Researcher: This site on the DUF2505 domain-containing protein from Algiphilus mixes exposed hydrophobic side chains with lysines and serines. How does a minibinder cover the greasy surface while satisfying its polar neighbours?

Target: MKHSMQSRYPASKAVVLRMFADRAFHERKLTHMGIESFEVLEHSAEDGRFRIKVARDVPVNLPGLKKASGSSRVVHTEDWDLEAGTAAISAEPKGMPLEMWCDARIVDDGDDACVVHYDWEIKASVPVVGRKLEKFVASDMESRAADEVKAGCRFLDDYR

Starting binder: MEKMLVAFARKHGASGEVIERIKKLDTDHQEDLMALFLLTPWLGGLNQEDIEQHLAYIEREAQ

Folding the sequences together gives this model.
């Protein structure tokens, strides 16, 4: 399943990219979002590339349930080309038959804003109901998008 | 799909009333319900209350 998302930031591409290319930002964002269980597994920043790999426990909200259904241990990787402002992103939920990968790009929206375009692909290796699982995963991702942008904006002024 | 879905719901303690409601769903919505039943155990377990909540959600979507 292909699933496209966009996140708008009230700062230029250069500012937002500086923020995304800072390990401390990734850690502070997770803490600000209430994700207390995470571990940075890999990190590098050299030759115009920024790479980070983080294992984290992400709360998952399934349709109809009155409370959070639990959490998923997700290994999340971002690999940014800082000159191009593009990234390869992946997410691996542990113990689930899911493959998730994304091409991201940042595009200026005037002088004082930008949009991050996320082109996700979600593949569930489950007979008969795989597309239904993919639909619910995409819906969960959409449900958290605004909160993730707000968390990023919390620290944005540090990079202006 | 119905046979497998009913067997799964019974294994997790669904009542006869819940089973009859499941059988009233068309195949497309039974597949949706099965997908939710598969996702919930990976996150911490599936109990009778979860089954009823998922079913109520799917029934609303079927309207």
């Amino acid at each position: 399943m292909k699933h496209s998302m966009q996140s708008r930031y009230p700062a230029s591409k250069a500012v937002v990219l500086r923020m995304f290319a800072d390990r401390a930002f990734h850690e502070r964002k997770l803490t600000h979002m209430g994700i207390e269980s995470f571990e940075v597994l890999e990190h590098s920043a050299e030759d115009g590339r920024f790479r980070i790999k983080v294992a984290r426990d992400v709360p998952v909200n399934l349709p109809g349930l009155k409370k959070a259904s639990g959490s998923s241990r997700v290994v999340h990787t971002e690999d940014w080309d800082l000159e191009a402002g593009t990234a390869a992103i992946s997410a691996e939920p542990k113990g689930m038959p899911l493959e998730m990968w994304c091409d991201a790009r940042i595009v200026d929206d005037g002088d004082d804003a930008c949009v991050v375009h996320y082109d996700w692909e979600i593949k569930a290796s489950v007979p008969v109901v795989g597309r239904k699982l993919e639909k619910f995963v995409a819906s969960d991702m959409e449900s958290r998008a605004a909160d993730e942008v707000k968390a990023g904006c919390r620290f944005l002024d540090d990079y202006r | 799909m119905e046979k497998m879905l009913v067997a799964f719901a019974r294994k997790h303690g669904a009542s006869g009333e819940v089973i009859e409601r499941i059988k009233k769903l068309d195949t497309d919505h039974q597949e949706d319900l099965m997908a939710l039943f598969l996702l919930t155990p990976w996150l911490g377990g599936l109990n009778q209350e979860d089954i009823e909540q998922h079913l109520a959600y799917i029934e609303r979507e079927a309207q």

Modeller: Every structure and binding verdict here is a prediction from a modelled interface, not a measurement. Binder helix 3 lies against target Val129, Leu133 and Phe136, with aspartates pairing with Lys132 and Lys135. Helix 4 covers the target loop from Leu62 to Lys66. Each trial mutates the incumbent, the best design so far.

Researcher: What is the expected affinity change for M4E+H54Y?

Modeller: A decrease, so the starting design stays. Binder position 4, in helix 1, makes no steady target contact either way. His54, in helix 4, packs against target Leu62 and Leu65 and hydrogen-bonds to the Pro63 backbone. The larger tyrosine only grazes the target, which may explain the loss.

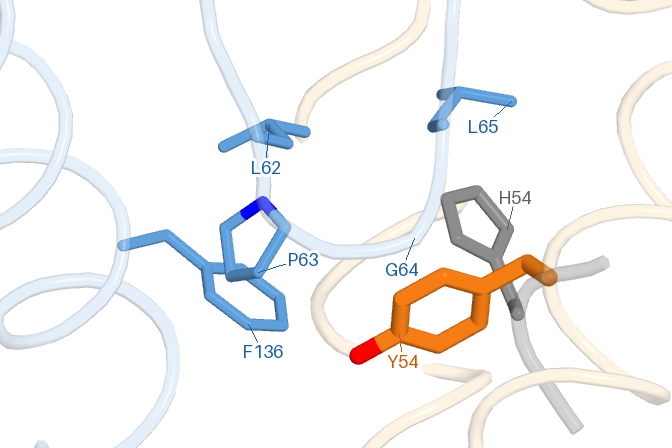
H54Y near target Leu62, Pro63 and Leu65, with the old side chain gray, the new one orange and target residues blue. Only one of the repeated predictions is pictured each time, with dashes for its possible hydrogen bonds; only those that persist from model to model count as bonds in the text.

Researcher: Does M4E+D50E make the association less stable?

Modeller: No, it is predicted to become more stable, and both mutations carry forward. Binder Glu4 still has no steady partner. In helix 4, Glu50 keeps the contact with target Leu65 and adds a hydrogen bond to Ser69, plausibly through its longer reach.

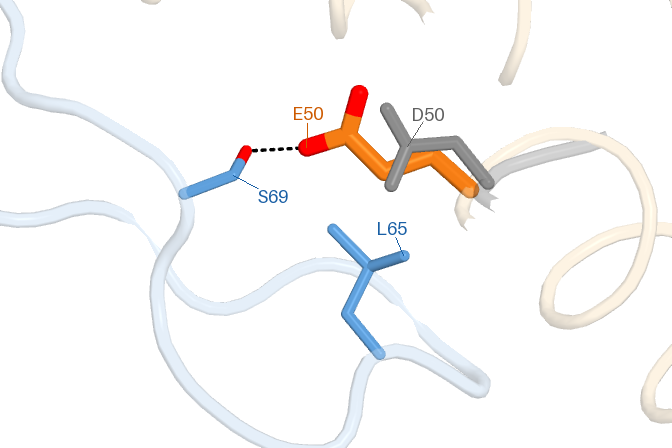
D50E beside target Leu65 and Ser69.

Researcher: True or false: compared with the incumbent, A35Y+E50S changes binding very little.

Modeller: False; predicted binding deteriorates sharply. No reliable bound arrangement emerges, so only the old contacts offer clues. Binder Ala35 nestles against target Lys132, Leu133 and Phe136, where tyrosine may not fit, and Ser50 may fall short of target Ser69.

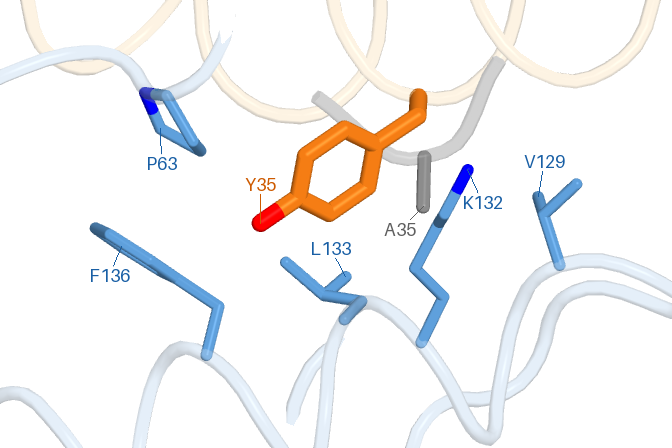
A35Y among target Lys132, Leu133 and Phe136.

Researcher: How should E31Y+Q53E affect affinity?

Modeller: A large decrease is expected, and the binder cannot be placed with confidence. In the incumbent, Glu31 lies against target Val128, Val129 and Lys132, while Gln53 hydrogen-bonds to the Lys66 backbone. Tyrosine removes a charge near lysine, and glutamate lacks glutamine's donor group. Either could matter.

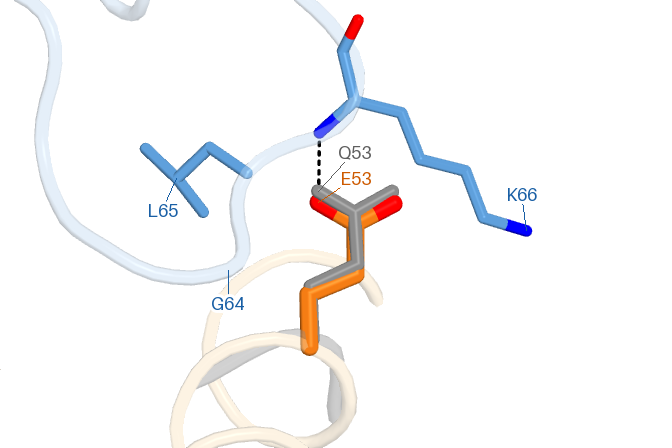
Q53E beside target Gly64, Leu65 and Lys66.

Researcher: Does E31I+L43N destabilize the association?

Modeller: Yes, the modelled association becomes much less stable. Binder Ile31 retains glutamate's neighbours, but Asn43 gives up leucine's packing against target Val60 and Leu62 and merely brushes Asp57 and Ser71. Binder Asp32 also loses its salt bridge to Lys135, suggesting a disturbance along helix 3.

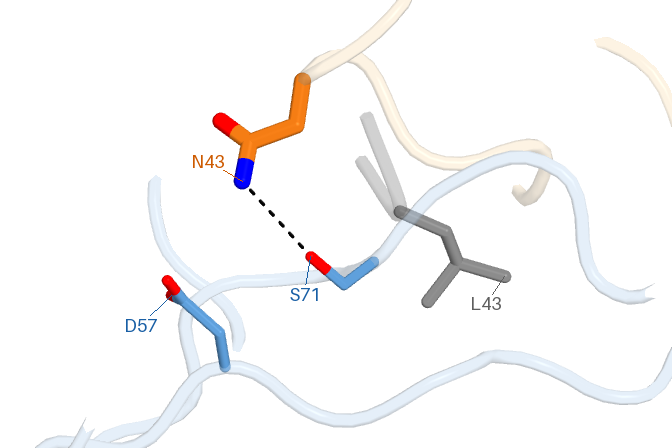
L43N near target Asp57 and Ser71, with the old binder laid onto the new pose.

Researcher: True or false: L36M+L39V makes little difference to binding.

Modeller: False; computed binding is far worse, with no trustworthy pose. These helix 3 leucines together cover target Leu62, Pro63, Leu133 and Phe136. Flexible methionine and shorter, beta-branched valine are still hydrophobic, so shape probably matters here.

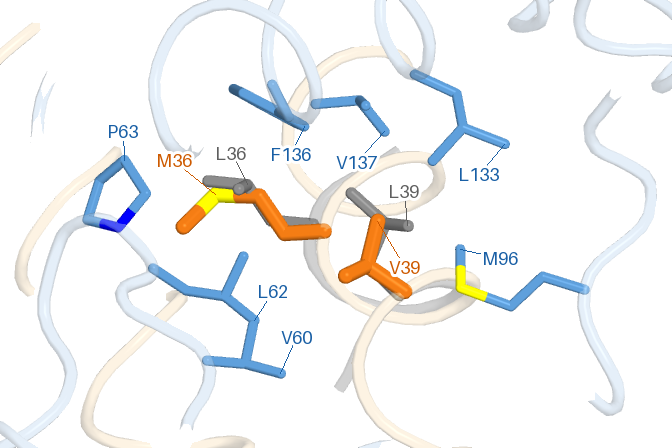
L36M+L39V among target Leu62, Pro63, Leu133 and Phe136.

Researcher: What affinity change is expected from L36F+H54Y?

Modeller: A large decrease. Binder Phe36 trades target Pro63 for Leu62 and Leu65, while Tyr54 leaves that loop for Phe136. Binder Asp32 loses Lys135 and Phe136. The two larger rings may compete for space.

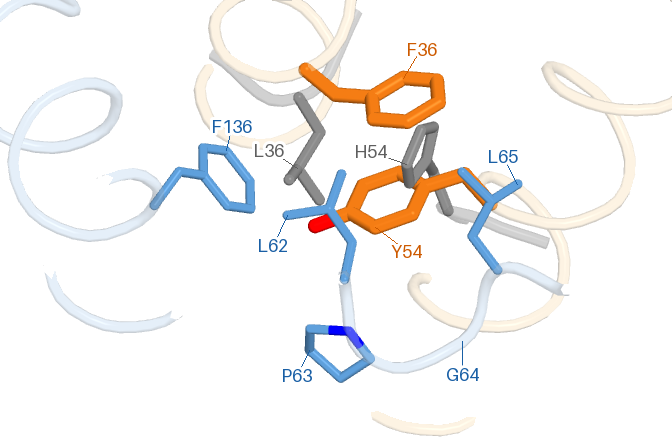
L36F+H54Y near target Leu62, Pro63, Leu65 and Phe136.

Researcher: Is the complex less stable with L36Y+L43F?

Modeller: Yes, much less, according to the prediction. Binder Phe43 still reaches target Val60 and Leu62, but Tyr36 keeps only Pro63, losing Phe136. Binder Asp32 again loses Lys135 and Phe136, so an aromatic ring at 36 may unseat the helix.

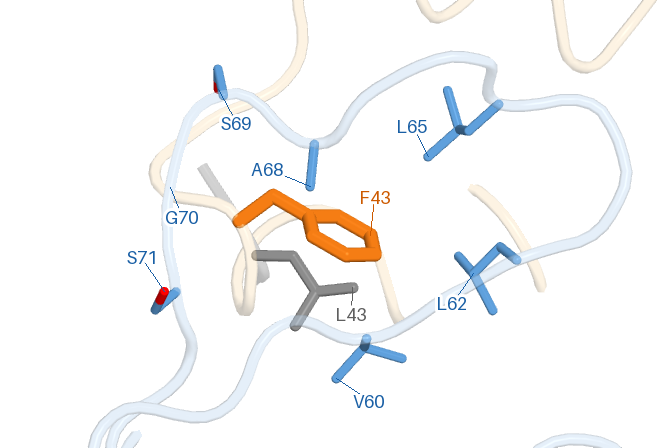
L43F beside target Val60, Leu62, Ala68 and Gly70.

Researcher: True or false: P41A+L43E leaves binding about the same.

Modeller: False; predicted binding improves, making this the incumbent. Binder Glu43 loses leucine's contact with target Leu62 but stays against Val60, hydrogen-bonding to its backbone and to Ser69. Binder position 41 has no steady contact before or after, though replacing proline may regularize helix 3. Either mutation could supply the gain.

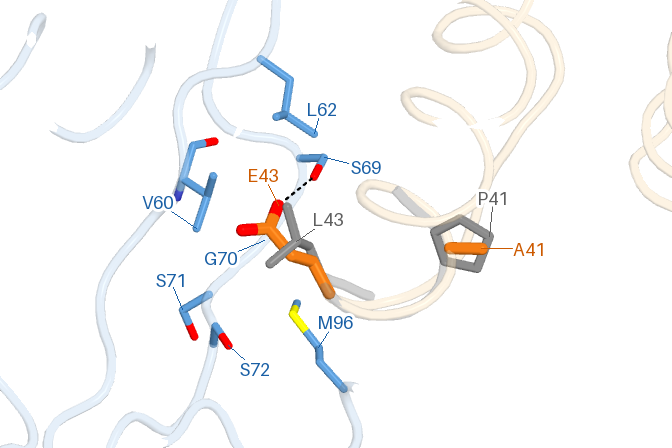
P41A+L43E with target Val60, Leu62, Ser69 and Ser72.

Researcher: What is the expected effect of E31R+A35K on affinity?

Modeller: A large decrease, with a different pose. Binder Arg31 loses all steady contact, and Lys35 abandons alanine's place against target Lys132, Leu133 and Phe136 to bond with the Ser71 backbone. Positive charges probably suit this lysine-bearing helix poorly.

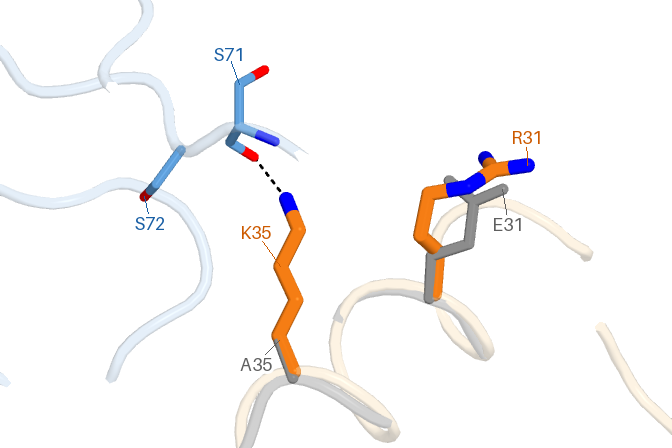
E31R+A35K with target Ser71 and Ser72, the old binder laid onto the new pose.

Researcher: Does L38F+W42F loosen the association?

Modeller: Yes, predicted stability falls. In helix 3, Phe38 packs against target Val126 and Val129, which leucine only skims. Phe42 keeps target Met96 and Pro97 but lacks tryptophan's reach to Leu133, and binder Glu43 loses its Ser69 bond. Those losses may outweigh the added packing.

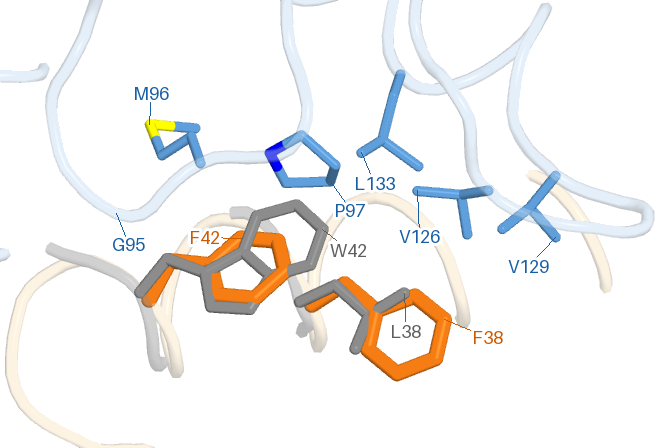
L38F+W42F among target Met96, Pro97, Val126, Val129 and Leu133.

Researcher: True or false: D28S+W42Q hardly alters binding.

Modeller: False; modelled binding deteriorates. Binder Ser28 replaces a salt bridge to target Lys132 with a hydrogen bond. Gln42 keeps target Met96 but loses Pro97 and Leu133, a nonpolar surface that a broad indole presumably covers better.

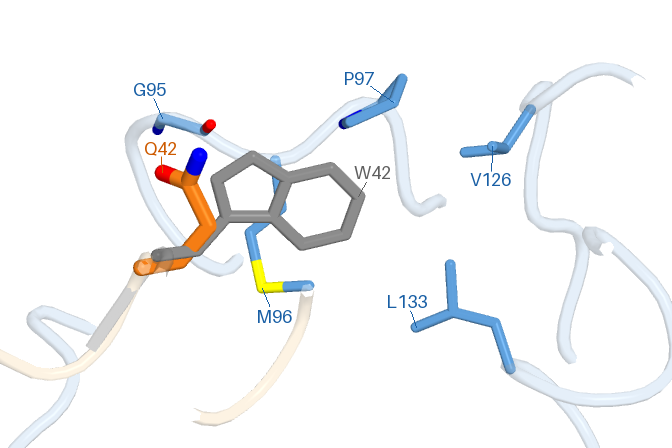
W42Q beside target Met96, Pro97 and Leu133.

Researcher: What happens to expected affinity with L39A+T40S?

Modeller: It drops steeply. Binder Ala39 retains target Leu62 but no longer reaches Leu133, possibly leaving a cavity in mid-interface. Position 40 makes only glancing contact with either side chain, so the shortened leucine is the likelier cause.

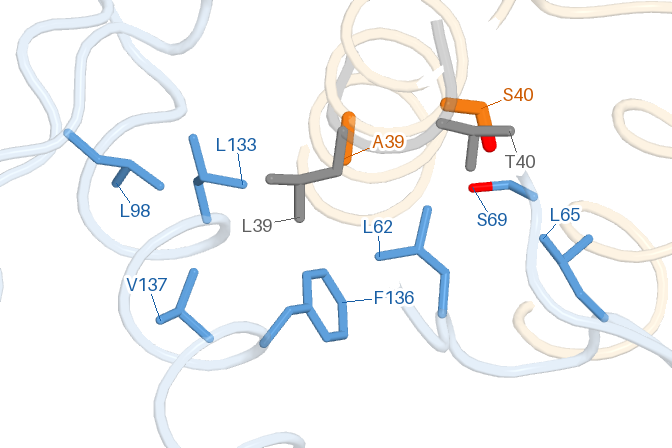
L39A+T40S near target Leu62, Leu65, Ser69 and Leu133.

Researcher: Does E31S+Y57M make the complex less stable?

Modeller: Yes, far less stable in the prediction. Binder Ser31 keeps target Lys132 but loses Val128 and Val129, suggesting that glutamate's carbon chain provides useful packing. In helix 4, Met57 touches target Pro63 and Gly64 just as tyrosine does, so the contacts reveal little about its share.

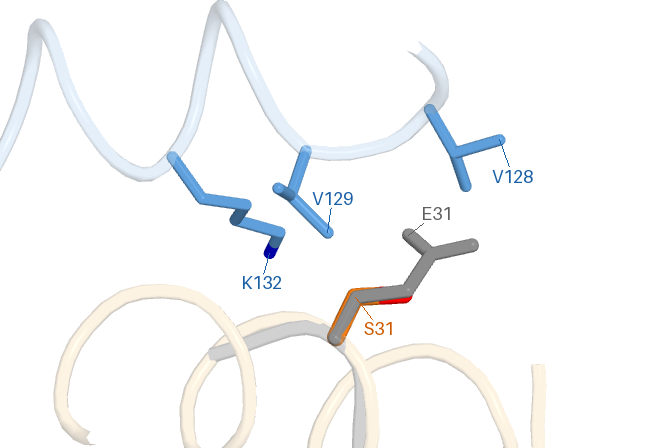
E31S beside target Val128, Val129 and Lys132.

Researcher: True or false: against the incumbent, E43L+H54Y changes binding very little.

Modeller: False; computed binding improves, and both mutations are kept. Restored binder Leu43 exchanges glutamate's hydrogen bonds for packing against target Val60, Ser69, Ser72 and Met96. Tyr54 loses the bond to the target's Pro63 backbone but holds Leu62 and Leu65, unlike in its earlier trials. Its fit apparently depends on the surrounding sequence.

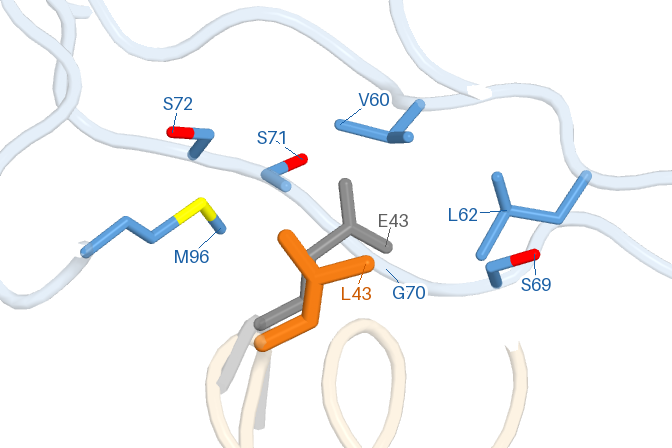
E43L among target Val60, Ser69, Ser72 and Met96.

Researcher: What affinity change is predicted for D28Y+T40W?

Modeller: A large decrease. Binder Trp40 packs against target Leu62, Leu65, Ser69 and Gly70, where threonine scarcely reaches. Tyr28 touches and hydrogen-bonds to target Lys132, but the salt bridge is gone. Lost charge pairing or crowding at the loop could outweigh the extra contact.

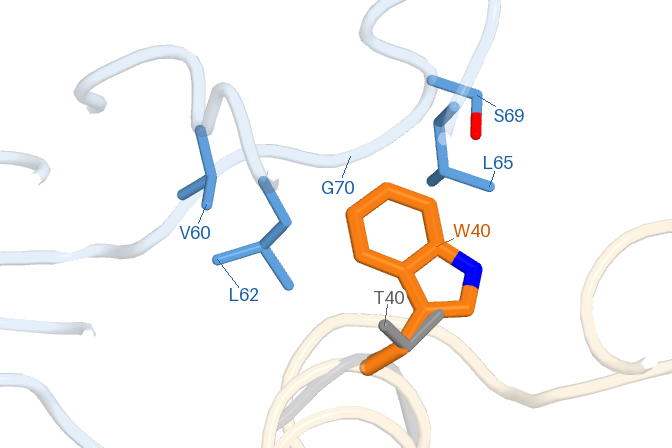
T40W beside target Leu62, Leu65, Ser69 and Gly70.

Researcher: Does A35L+E50V weaken the association?

Modeller: Yes, predicted stability falls greatly. Binder Val50 preserves the contact with target Leu65. Leu35 loses alanine's contact with target Phe136, and nearby binder Asp32 loses its packing and its salt bridge to Lys135. The bulkier side chain may wedge the helices apart.

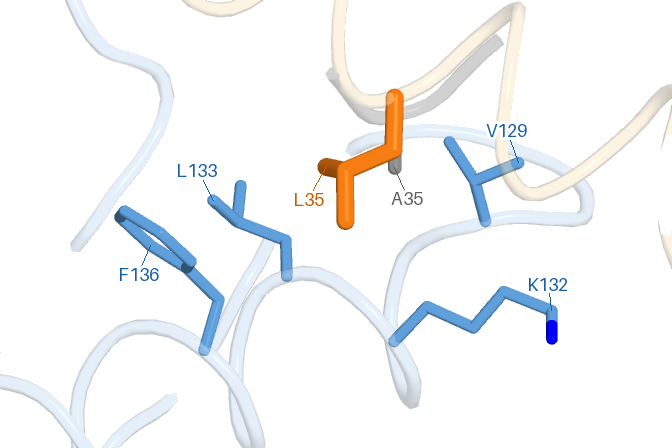
A35L among target Val129, Lys132, Leu133 and Phe136.

Researcher: Which design comes out best overall?

Modeller: The one carrying M4E+P41A+D50E+H54Y, with position 43 back at leucine. It is predicted to bind far better than the start, and its interface is modelled with confidence. The mutations arrive in pairs, so their individual contributions remain unresolved.

Final binder: MEKELVAFARKHGASGEVIERIKKLDTDHQEDLMALFLLTAWLGGLNQEEIEQYLAYIEREAQ

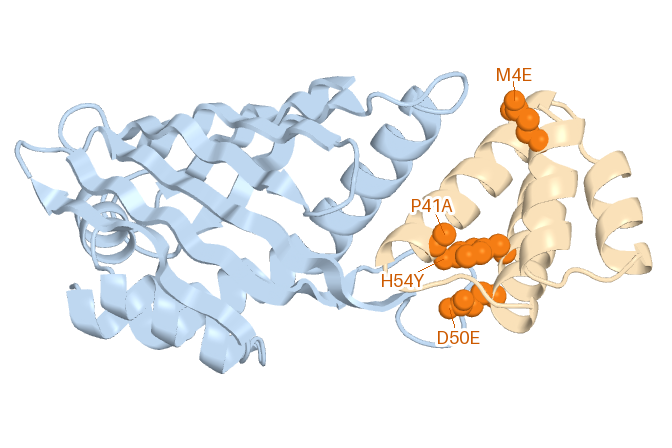
The final complex, with the target pale blue, the binder pale orange and side chains that differ from the start as orange spheres.

Researcher: So what does this target want from a binder?

Modeller: The predictions favor a helix 3 that begins acidic and continues hydrophobic. Binder Asp28 and Asp32 pair with target Lys132, Asp32 also with Lys135, and Glu31 lies along Val128 and Val129. Next come a small Ala35 against the target helix, Leu36 against Pro63 and Phe136, Leu39 between Leu62 and Leu133, and a broad Trp42 spanning Met96, Pro97 and Leu133. Binder position 43 faces mixed chemistry and accepts leucine or glutamate alongside Ala41.

On helix 4, they favor Glu50, Gln53, Tyr54 and Tyr57 covering the target loop, with Gln53 bonding to its backbone. Glu50's hydrogen bond to target Ser69 is absent from the final model, and Tyr54 fits only in some backgrounds.

The changes to avoid, each judged alongside a second mutation, are bulk at binder position 35, aromatics at 36, smaller residues at 39 or 42, loss of the acids at 28 or 31, and positive charge facing the target's lysines. Added contact tends not to pay in these predictions when it comes with lost salt bridges or disturbed central packing.